Engineer: The target is a DinB family protein from Cytophagia: MKLYLFLVLLCASVVANAQNRTAELRQELIDAFDMSEKYSLKICDQMPAEFYQFKATDSVMTFAEQWRHCVIFSINQIAGRTGVVNPLKERKLPKVMNKDQVVSEVKAMYAFIRKTVQELPEAKLYEKTGFTNGEIPMWRLIYAVENHIIHHRGQVIVYLRLKNIVPEGYVGW

The starting minibinder is: MITKELIEKILEFLMKKGVLVSDDEDYVYSYLSEDADEDDLEEAFDYLAQMAKDFGVDISEFLEQ

Predicted structure:
Amino acid sequence: MKLYLFLVLLCASVVANAQNRTAELRQELIDAFDMSEKYSLKICDQMPAEFYQFKATDSVMTFAEQWRHCVIFSINQIAGRTGVVNPLKERKLPKVMNKDQVVSEVKAMYAFIRKTVQELPEAKLYEKTGFTNGEIPMWRLIYAVENHIIHHRGQVIVYLRLKNIVPEGYVGW
Amino acid sequence: MITKELIEKILEFLMKKGVLVSDDEDYVYSYLSEDADEDDLEEAFDYLAQMAKDFGVDISEFLEQ
Repeated sequence: MKLYLFLVLLCASVVANAQNRTAELRQELIDAFDMSEKYSLKICDQMPAEFYQFKATDSVMTFAEQWRHCVIFSINQIAGRTGVVNPLKERKLPKVMNKDQVVSEVKAMYAFIRKTVQELPEAKLYEKTGFTNGEIPMWRLIYAVENHIIHHRGQVIVYLRLKNIVPEGYVGW
Repeated sequence: MITKELIEKILEFLMKKGVLVSDDEDYVYSYLSEDADEDDLEEAFDYLAQMAKDFGVDISEFLEQ
């Protein structure tokens, strides 16, 4: 009977549309983190290696510590909530990192985030997780990690200016 | 011996003293997942101890047992 075939095809169309929206969401997240990585790495490159332990005051983190903090926060928050393997369980970051170590770990952080965005099951992306003042879907938690990186990157851009270095132009469009 | 309970007590104390804000709390809790190991607990403790030191707040009462 043509009715049951029509209903089957209608259901298949609804499923395909939902998968297209998730694919678009994944691509938007990946594009945002690609731009974020380019910006972060440019800022890391502009700071001379001898200034990586510079801090603006005694009550803030050093340039290197700001990036260490971002790497750990991003990986721990994502791995702890999604259940993906946390790469920092086996490979602990040094307490004090030089320029090469910071650049290497920042690259590894962005690779981990993109891999998670690409591979996390659709159902998991929409699963709610607790985060500051409520519950958010996992895809939003991943985006909130970008917001946290932006927060600390903005701080270290001021460190560049304190060292008379003109920072790379804003890329957060 | 560093435990999640010790870390949470120190965190609460420093929050009440106005030393820490919500970003610090979220960072500390990122170490305190169900699979936290000794290194995770040490990292969280070291962060709290450094913040206390930077702001001149004494946390020795939590270290007595």

All structures and binding outcomes here are computed, not measured.

Round 1 is Glu43Lys + Phe55Tyr, in the binder's helix 3. Glu43 forms salt bridges with target Arg68 and Lys95, and Phe55 rests on target Ser59. Is the variant a weaker or stronger partner?

Analyst: Weaker, the prediction suggests, so the starting design remains the parent. No reliable pose emerges. Lysine would face two positive side chains, making repulsion a plausible cause.

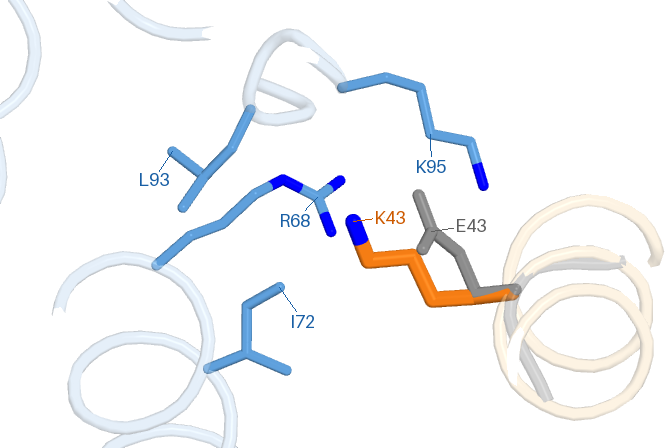
Glu43Lys overlaid on the parent's pose near target Arg68 and Lys95, with the old side chain gray, the new one orange and target residues blue. In every panel, a dashed line is a polar contact in that particular model; the description keeps to bonds found in a majority of the models.

Engineer: Round 2 is Asp26Asn + Asp35Trp + Asp46Tyr + Phe55Asn. On the target, Asp26 touches Phe73 and hydrogen-bonds to Thr132, Asp35 pairs with Lys89, Asp46 with Lys95, and Phe55 meets Ser59. Does this enhance binding?

Analyst: No, predicted binding falls sharply, with no dependable pose. Removing acidic partners from both lysines may contribute.

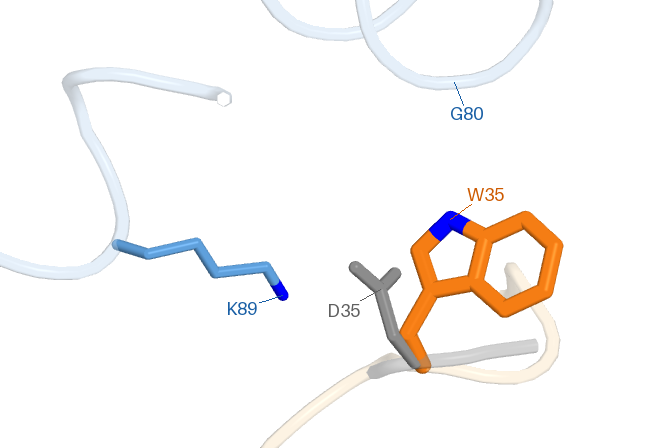
Asp35Trp overlaid on the parent's pose near target Gly80 and Lys89.

Engineer: Round 3 is Asp26Met + Ser33Met. Asp26, in helix 2, meets target Phe73 and Thr132, while loop residue Ser33 has no steady partner. Is binding predicted to strengthen or weaken?

Analyst: To strengthen greatly, and this becomes the parent. Met26 packs against target Phe73 and Phe131, its backbone hydrogen-bonding to Gln77, while Met33 lies against target Gln77 and Gly80. A flexible, nonpolar side chain probably suits the aromatic patch better than a charge, though either edit could drive the gain.

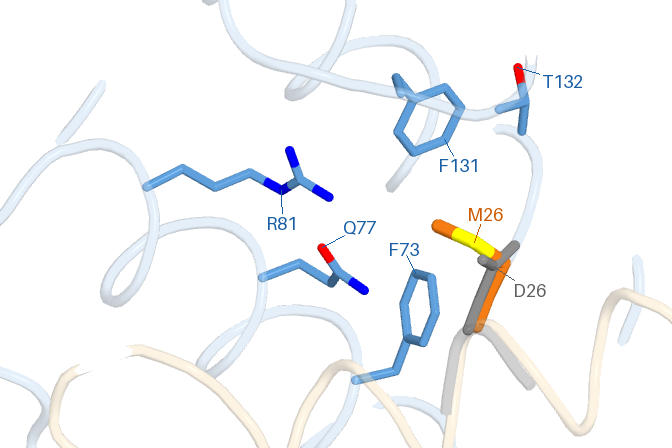
Asp26Met near target Phe73, Gln77 and Phe131.

Engineer: Round 4 is Ser30Asp + Asp37Gln. Ser30 sits against target Phe73 and Gln77, with a backbone hydrogen bond to Asn76, and Asp37 pairs with target Lys92. Weaker or stronger?

Analyst: Much weaker, by prediction, with no convincing pose. The pair may bury a charge in a snug spot while giving up a salt bridge.

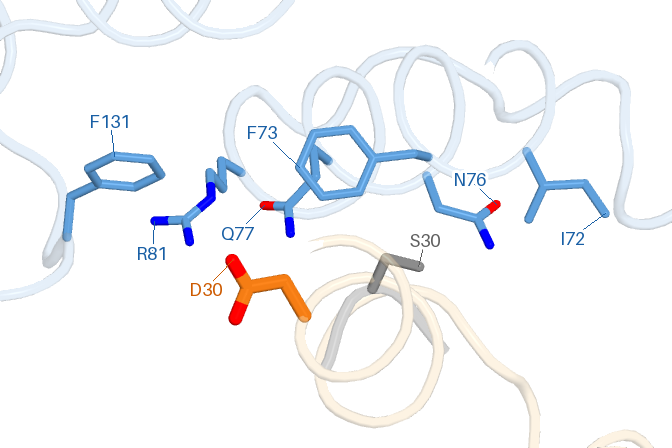
Ser30Asp overlaid on the parent's pose near target Phe73, Asn76 and Gln77.

Engineer: Round 5 is Met26Glu + Met33Thr + Asp54Ser + Glu64Asn. The methionines cover target Phe73, Phe131, Gln77 and Gly80, Asp54 grazes target Asp58 and Ser59, and Glu64 is free. Is binding enhanced?

Analyst: No, computed binding drops steeply. Glu26 hydrogen-bonds to target Thr132 but leaves the aromatic rings, and Thr33 finds no partner. Ser54 engages target Asp58 and Ser59, apparently too little to offset the lost packing.

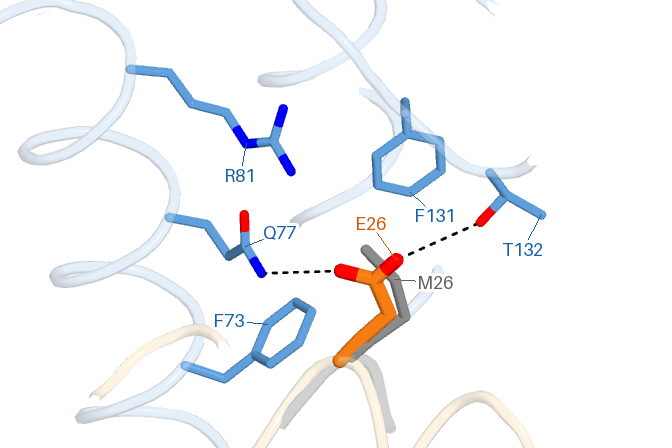
Met26Glu near target Phe73, Phe131 and Thr132.

Engineer: Round 6 is Asp23Ala + Tyr27His + Met33His + Asp54His. On the target, Asp23 hydrogen-bonds to His148 and His152, Tyr27 covers His69, Ile72 and Phe73, Met33 meets Gln77 and Gly80, and Asp54 skims Asp58 and Ser59. Does predicted binding strengthen or weaken?

Analyst: It weakens greatly, and placement is uncertain. Alanine's side chain cannot hydrogen-bond to the histidines, and a smaller, more polar ring at 27 may pack poorly.

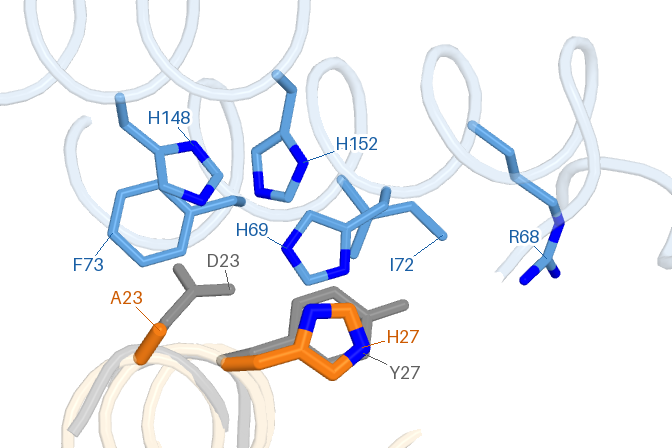
Tyr27His and Asp23Ala overlaid on the parent's pose near target His69, Phe73, His148 and His152.

Engineer: Round 7 is Tyr27Gln + Ser30Asp + Tyr31Arg + Asp35Glu. Both tyrosines touch target Ile72, Ser30 adjoins target Phe73 and Gln77, and Asp35 pairs with target Lys89. A weaker or stronger partner?

Analyst: Far weaker in the model, without a settled pose. Polar and charged groups on helix 2 probably match the nonpolar Ile72 and Phe73 badly.

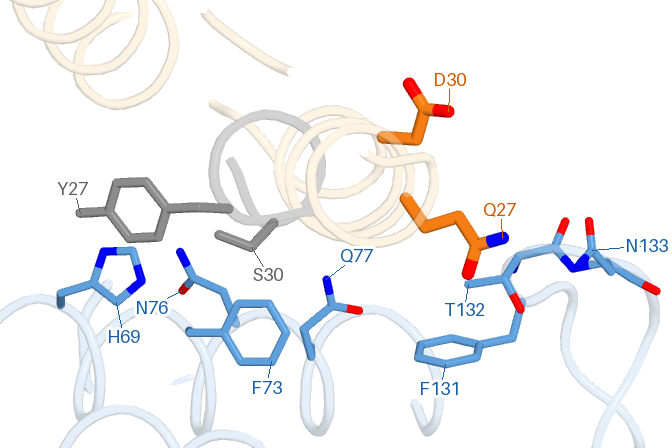
Tyr27Gln and Ser30Asp overlaid on the parent's pose near target His69, Phe73 and Gln77.

Engineer: Round 8 is Tyr31Asn + Asp35Asn + Asp54Ile + Phe55Trp. Tyr31 contacts target Ile72, Asp35 bridges to target Lys89, and Asp54 and Phe55 brush target Ser59. Does binding improve?

Analyst: No, it is expected to fall greatly, and no pose is trustworthy. Losing both nonpolar cover for Ile72 and a charge beside Lys89 could explain it.

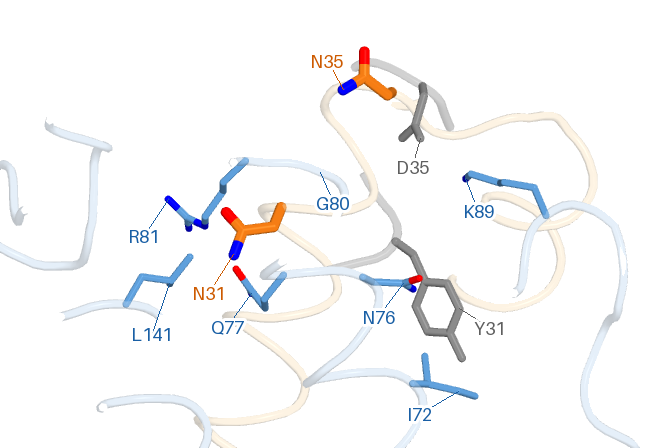
Tyr31Asn and Asp35Asn overlaid on the parent's pose near target Ile72 and Lys89.

Engineer: Round 9 is Asp23Ser + Met26Ser + Tyr31Phe + Tyr47Phe. On the target, Asp23 holds His148 and His152, Met26 the phenylalanines, and Tyr31 Ile72, while Tyr47 grazes His69. Is binding predicted to strengthen or weaken?

Analyst: To weaken. The binder docks differently: Ser23 moves to target Asn76 and Gly80, Phe31 to Lys92 and Phe47 to Ile72, while Ser26 has no steady contact. The serines may be too short to anchor the original arrangement.

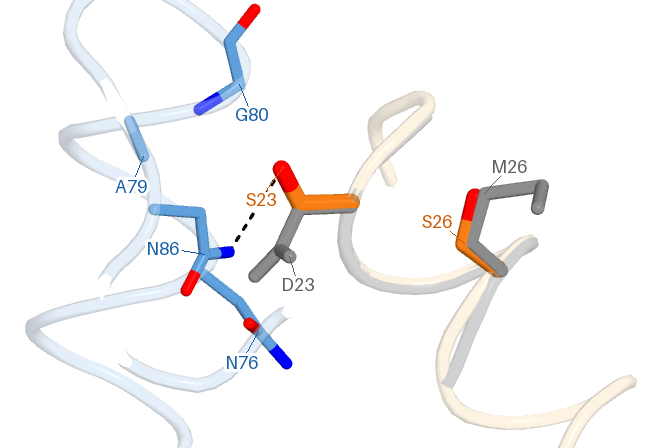
Asp23Ser and Met26Ser near target Asn76 and Gly80, with the parent overlaid on the new pose.

Engineer: Round 10 is Met26Leu + Asp35Val + Ala36Leu + Tyr47Arg. Met26 lies on target Phe73 and Phe131, Asp35 pairs with target Lys89, Ala36 brushes that lysine, and Tyr47 skims target His69. Weaker or stronger?

Analyst: Much weaker, as modelled, with no clear docking. The loop turns greasy beside a charged lysine, which may hurt, so leucine at 26 cannot be judged alone.

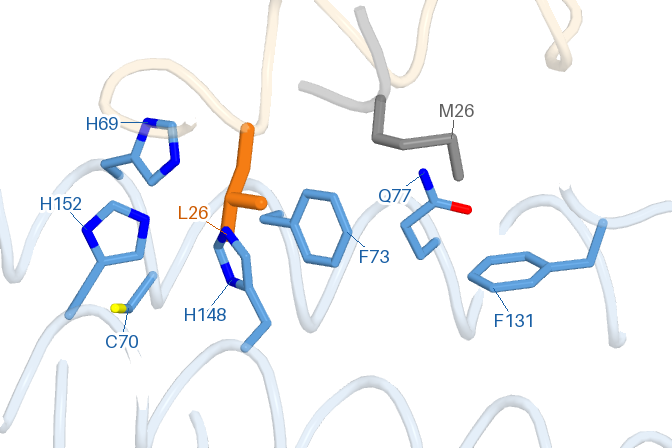
Met26Leu overlaid on the parent's pose near target Phe73 and Phe131.

Engineer: Round 11 is Met26Ile + Asp40Gln. Met26 spans target Phe73 and Phe131, and helix 3's Asp40 bridges target Lys89 and Lys92. Does this enhance binding?

Analyst: No, predicted binding declines. The pose shifts, Ile26 retains only Phe73, Gln40 makes glancing contacts, and binder Asp37 loses Lys92. Both methionine's reach and aspartate's charge may matter.

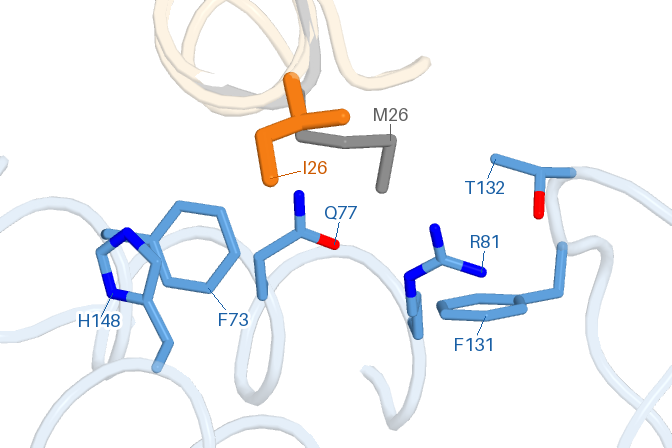
Met26Ile near target Phe73 and Phe131.

Engineer: Round 12 is Met26Gln + Tyr27Ala + Ser30Met + Ala36Leu. The first three positions surround target Phe73, and Ala36 lightly meets target Lys89. Does predicted binding strengthen or weaken?

Analyst: It weakens greatly, leaving the pose unresolved. Stripping nonpolar surface from 26 and 27 while crowding 30 probably spoils the fit.

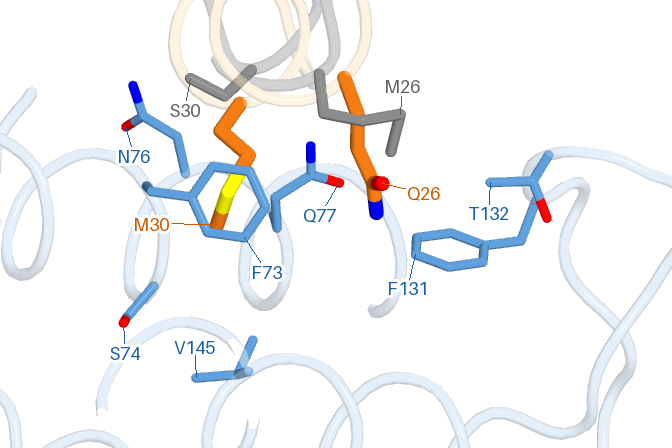
Met26Gln and Ser30Met overlaid on the parent's pose near target Phe73, Gln77 and Phe131.

Engineer: Round 13 is Glu8Ile + Met33Asp. Glu8, in helix 1, has no steady target contact, and Met33 rests on target Gln77 and Gly80. A weaker or stronger partner?

Analyst: Weaker, the model indicates. Asp33 gains a salt bridge to target Lys89, but binder Asp35 loses its own, and Ile8 stays uninvolved. Trading one bridge for another seemingly fails to replace methionine's packing.

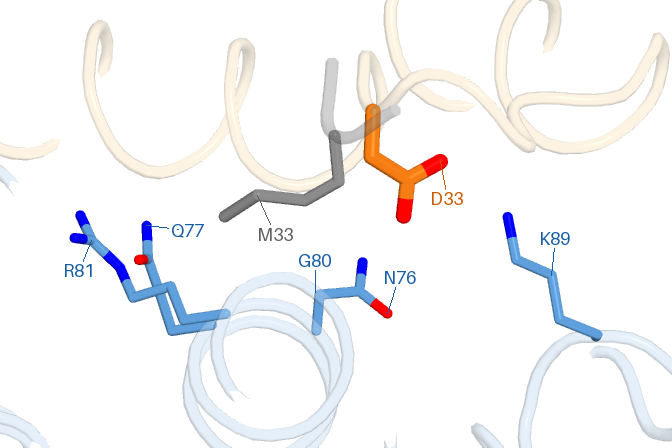
Met33Asp near target Gln77, Gly80 and Lys89.

Engineer: Round 14 is Ser22Thr + Glu34Gln + Ala49Val + Asp54Asn. Only Asp54 contacts the target, lightly, at Asp58 and Ser59. Is binding enhanced?

Analyst: Yes, by prediction, and this becomes the parent. Gln34 hydrogen-bonds to target Ala79's backbone and packs on Gly80, Asn54 settles against target Ser59, and Thr22 and Val49 make no steady contact. Binder Asp23 gains target His69, while Asp35 loses its salt bridge. Neutral amides can donate hydrogen bonds and avoid repelling target Asp58, which may explain the gain.

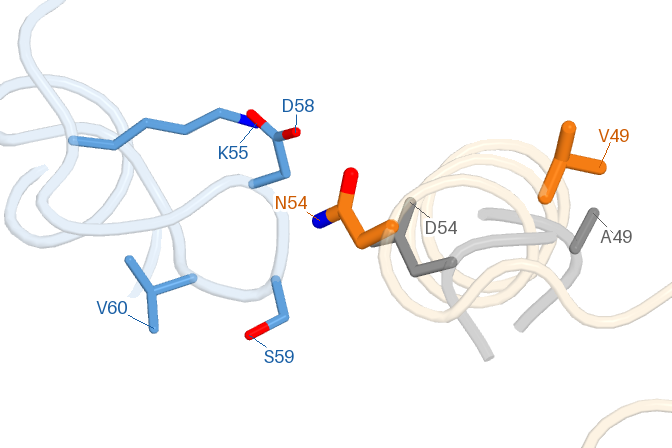
Asp54Asn and Ala49Val, with target Asp58 and Ser59.

Engineer: Round 15 is Tyr31Phe + Met33Ser + Gln34Glu + Asn54Asp. On the target, Tyr31 touches Ile72, Met33 Gln77 and Gly80, Gln34 Ala79 and Gly80, and Asn54 Ser59. Is binding predicted to strengthen or weaken?

Analyst: To weaken greatly. Phe31 keeps Ile72, but Ser33 and Asp54 only graze the target and Glu34 lets go. Those reversions are the likelier cause, even though binder Asp35 regains its bridge to Lys89.

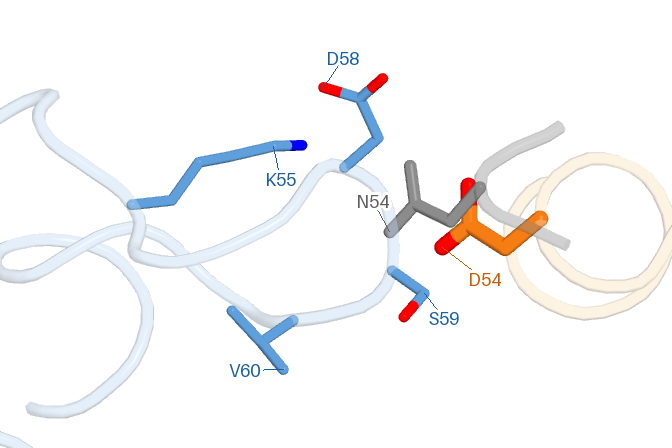
Asn54Asp near target Asp58 and Ser59.

Engineer: Round 16 is Tyr31Leu + Asp39Leu + Glu43Asp + Glu64Asn. Tyr31 meets target Ile72, Asp39 lies along target Lys92, Glu43 bridges target Arg68 and Lys95, and Glu64 is free. Weaker or stronger?

Analyst: Stronger, the prediction suggests, making this the parent. The leucines keep those partners, Asp43 bridges Arg68 and packs against Lys95, and Asn64 stays free. Binder Ser30 regains its backbone bond to target Asn76, and Met33's backbone reaches target Lys89. Leucine plausibly suits Ile72 and lysine's hydrocarbon stem, but no edit is isolated.

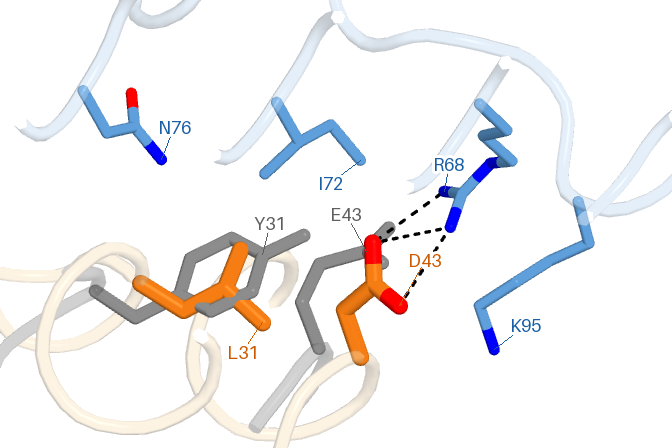
Glu43Asp and Tyr31Leu near target Arg68, Ile72 and Lys95.

Engineer: Round 17 is Met33Asp + Gln34Gly. Met33 touches target Gln77, Gln34 engages target Ala79, Gly80 and Asn86, and both backbones bond to target Lys89. Does binding improve?

Analyst: No, computed binding falls sharply. Asp33 merely brushes Lys89, Gly34 has no steady partner, and binder Asn54 loses a hydrogen bond to target Asp58. The loop probably needs longer, neutral side chains to hold on.

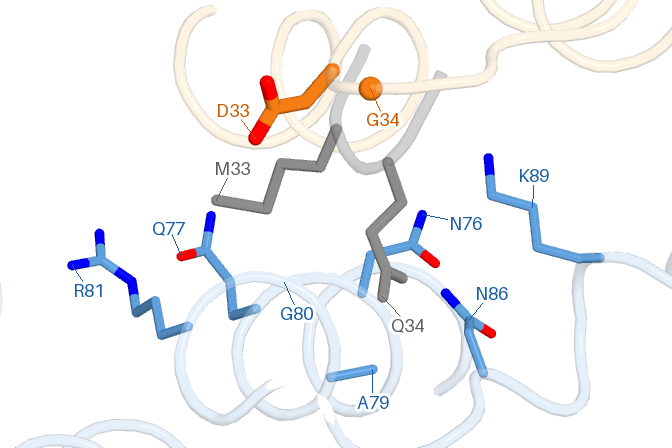
Gln34Gly and Met33Asp near target Gln77, Ala79, Asn86 and Lys89.

Engineer: Round 18 is Asp23Glu + Met26Gln + Leu31Lys + Asp40Ile. On the target, Asp23 bonds to His69, His148 and His152, Met26 covers the phenylalanines, Leu31 meets Ile72, and Asp40 bridges Lys89 and Lys92. Does predicted binding strengthen or weaken?

Analyst: It weakens greatly, with no credible pose. Polar groups replace nonpolar packing and isoleucine cannot form salt bridges, so several mismatches probably add up.

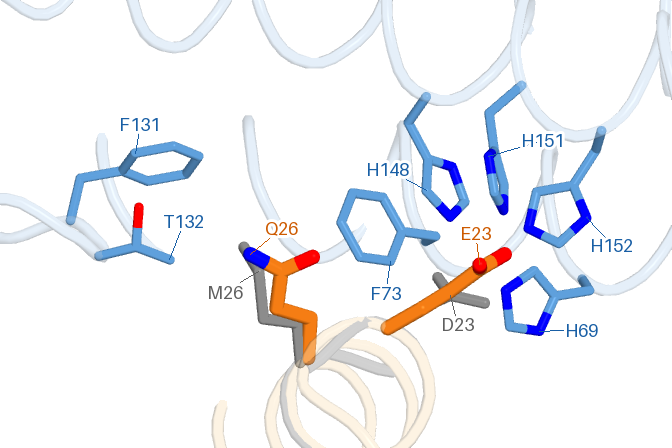
Asp23Glu and Met26Gln overlaid on the parent's pose near target Phe73, Phe131, His148 and His152.

Engineer: Which design is best overall?

Analyst: The round 16 design, which carries the edits from rounds 3, 14 and 16. It has a confidently modelled interface and is predicted to bind far better than the start: MITKELIEKILEFLMKKGVLVTDDEMYVYSLLMQDADELDLEDAFDYLVQMAKNFGVDISEFLNQ

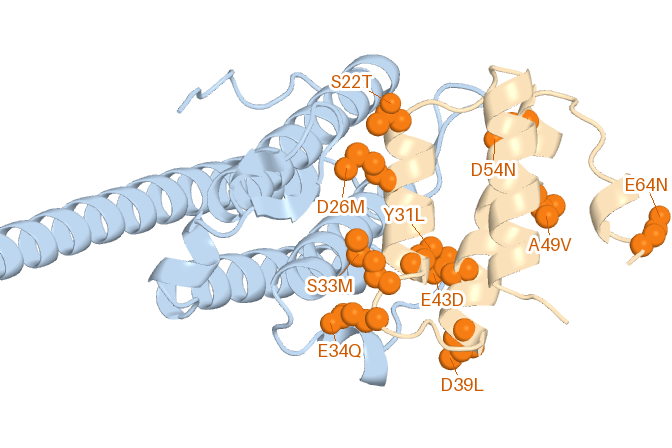
The final complex, with the target pale blue, the binder pale orange and side chains that differ from the start as orange spheres.

Engineer: What does this target want from a binder?

Analyst: The predictions favor a nonpolar helix 2 face, with Met26, Tyr27 and Leu31 over target Ile72, Phe73 and Phe131, a small Ser30, and Asp23 hydrogen-bonding to the histidines. They favor long, neutral Met33 and Gln34 along target Gln77 to Lys89, and Asn54 beside target Asp58 and Ser59. Binder aspartates at 37, 40, 43 and 46 complement target Arg68, Lys89, Lys92 and Lys95, with Leu39 along Lys92.

They disfavor polar replacements at 26, 27 and 31, charge or bulk at 30, short side chains at 33 and 34, and removing or reversing the charge at 37, 40, 43 or 46. Since the edits come in groups, each single-position preference remains an inference.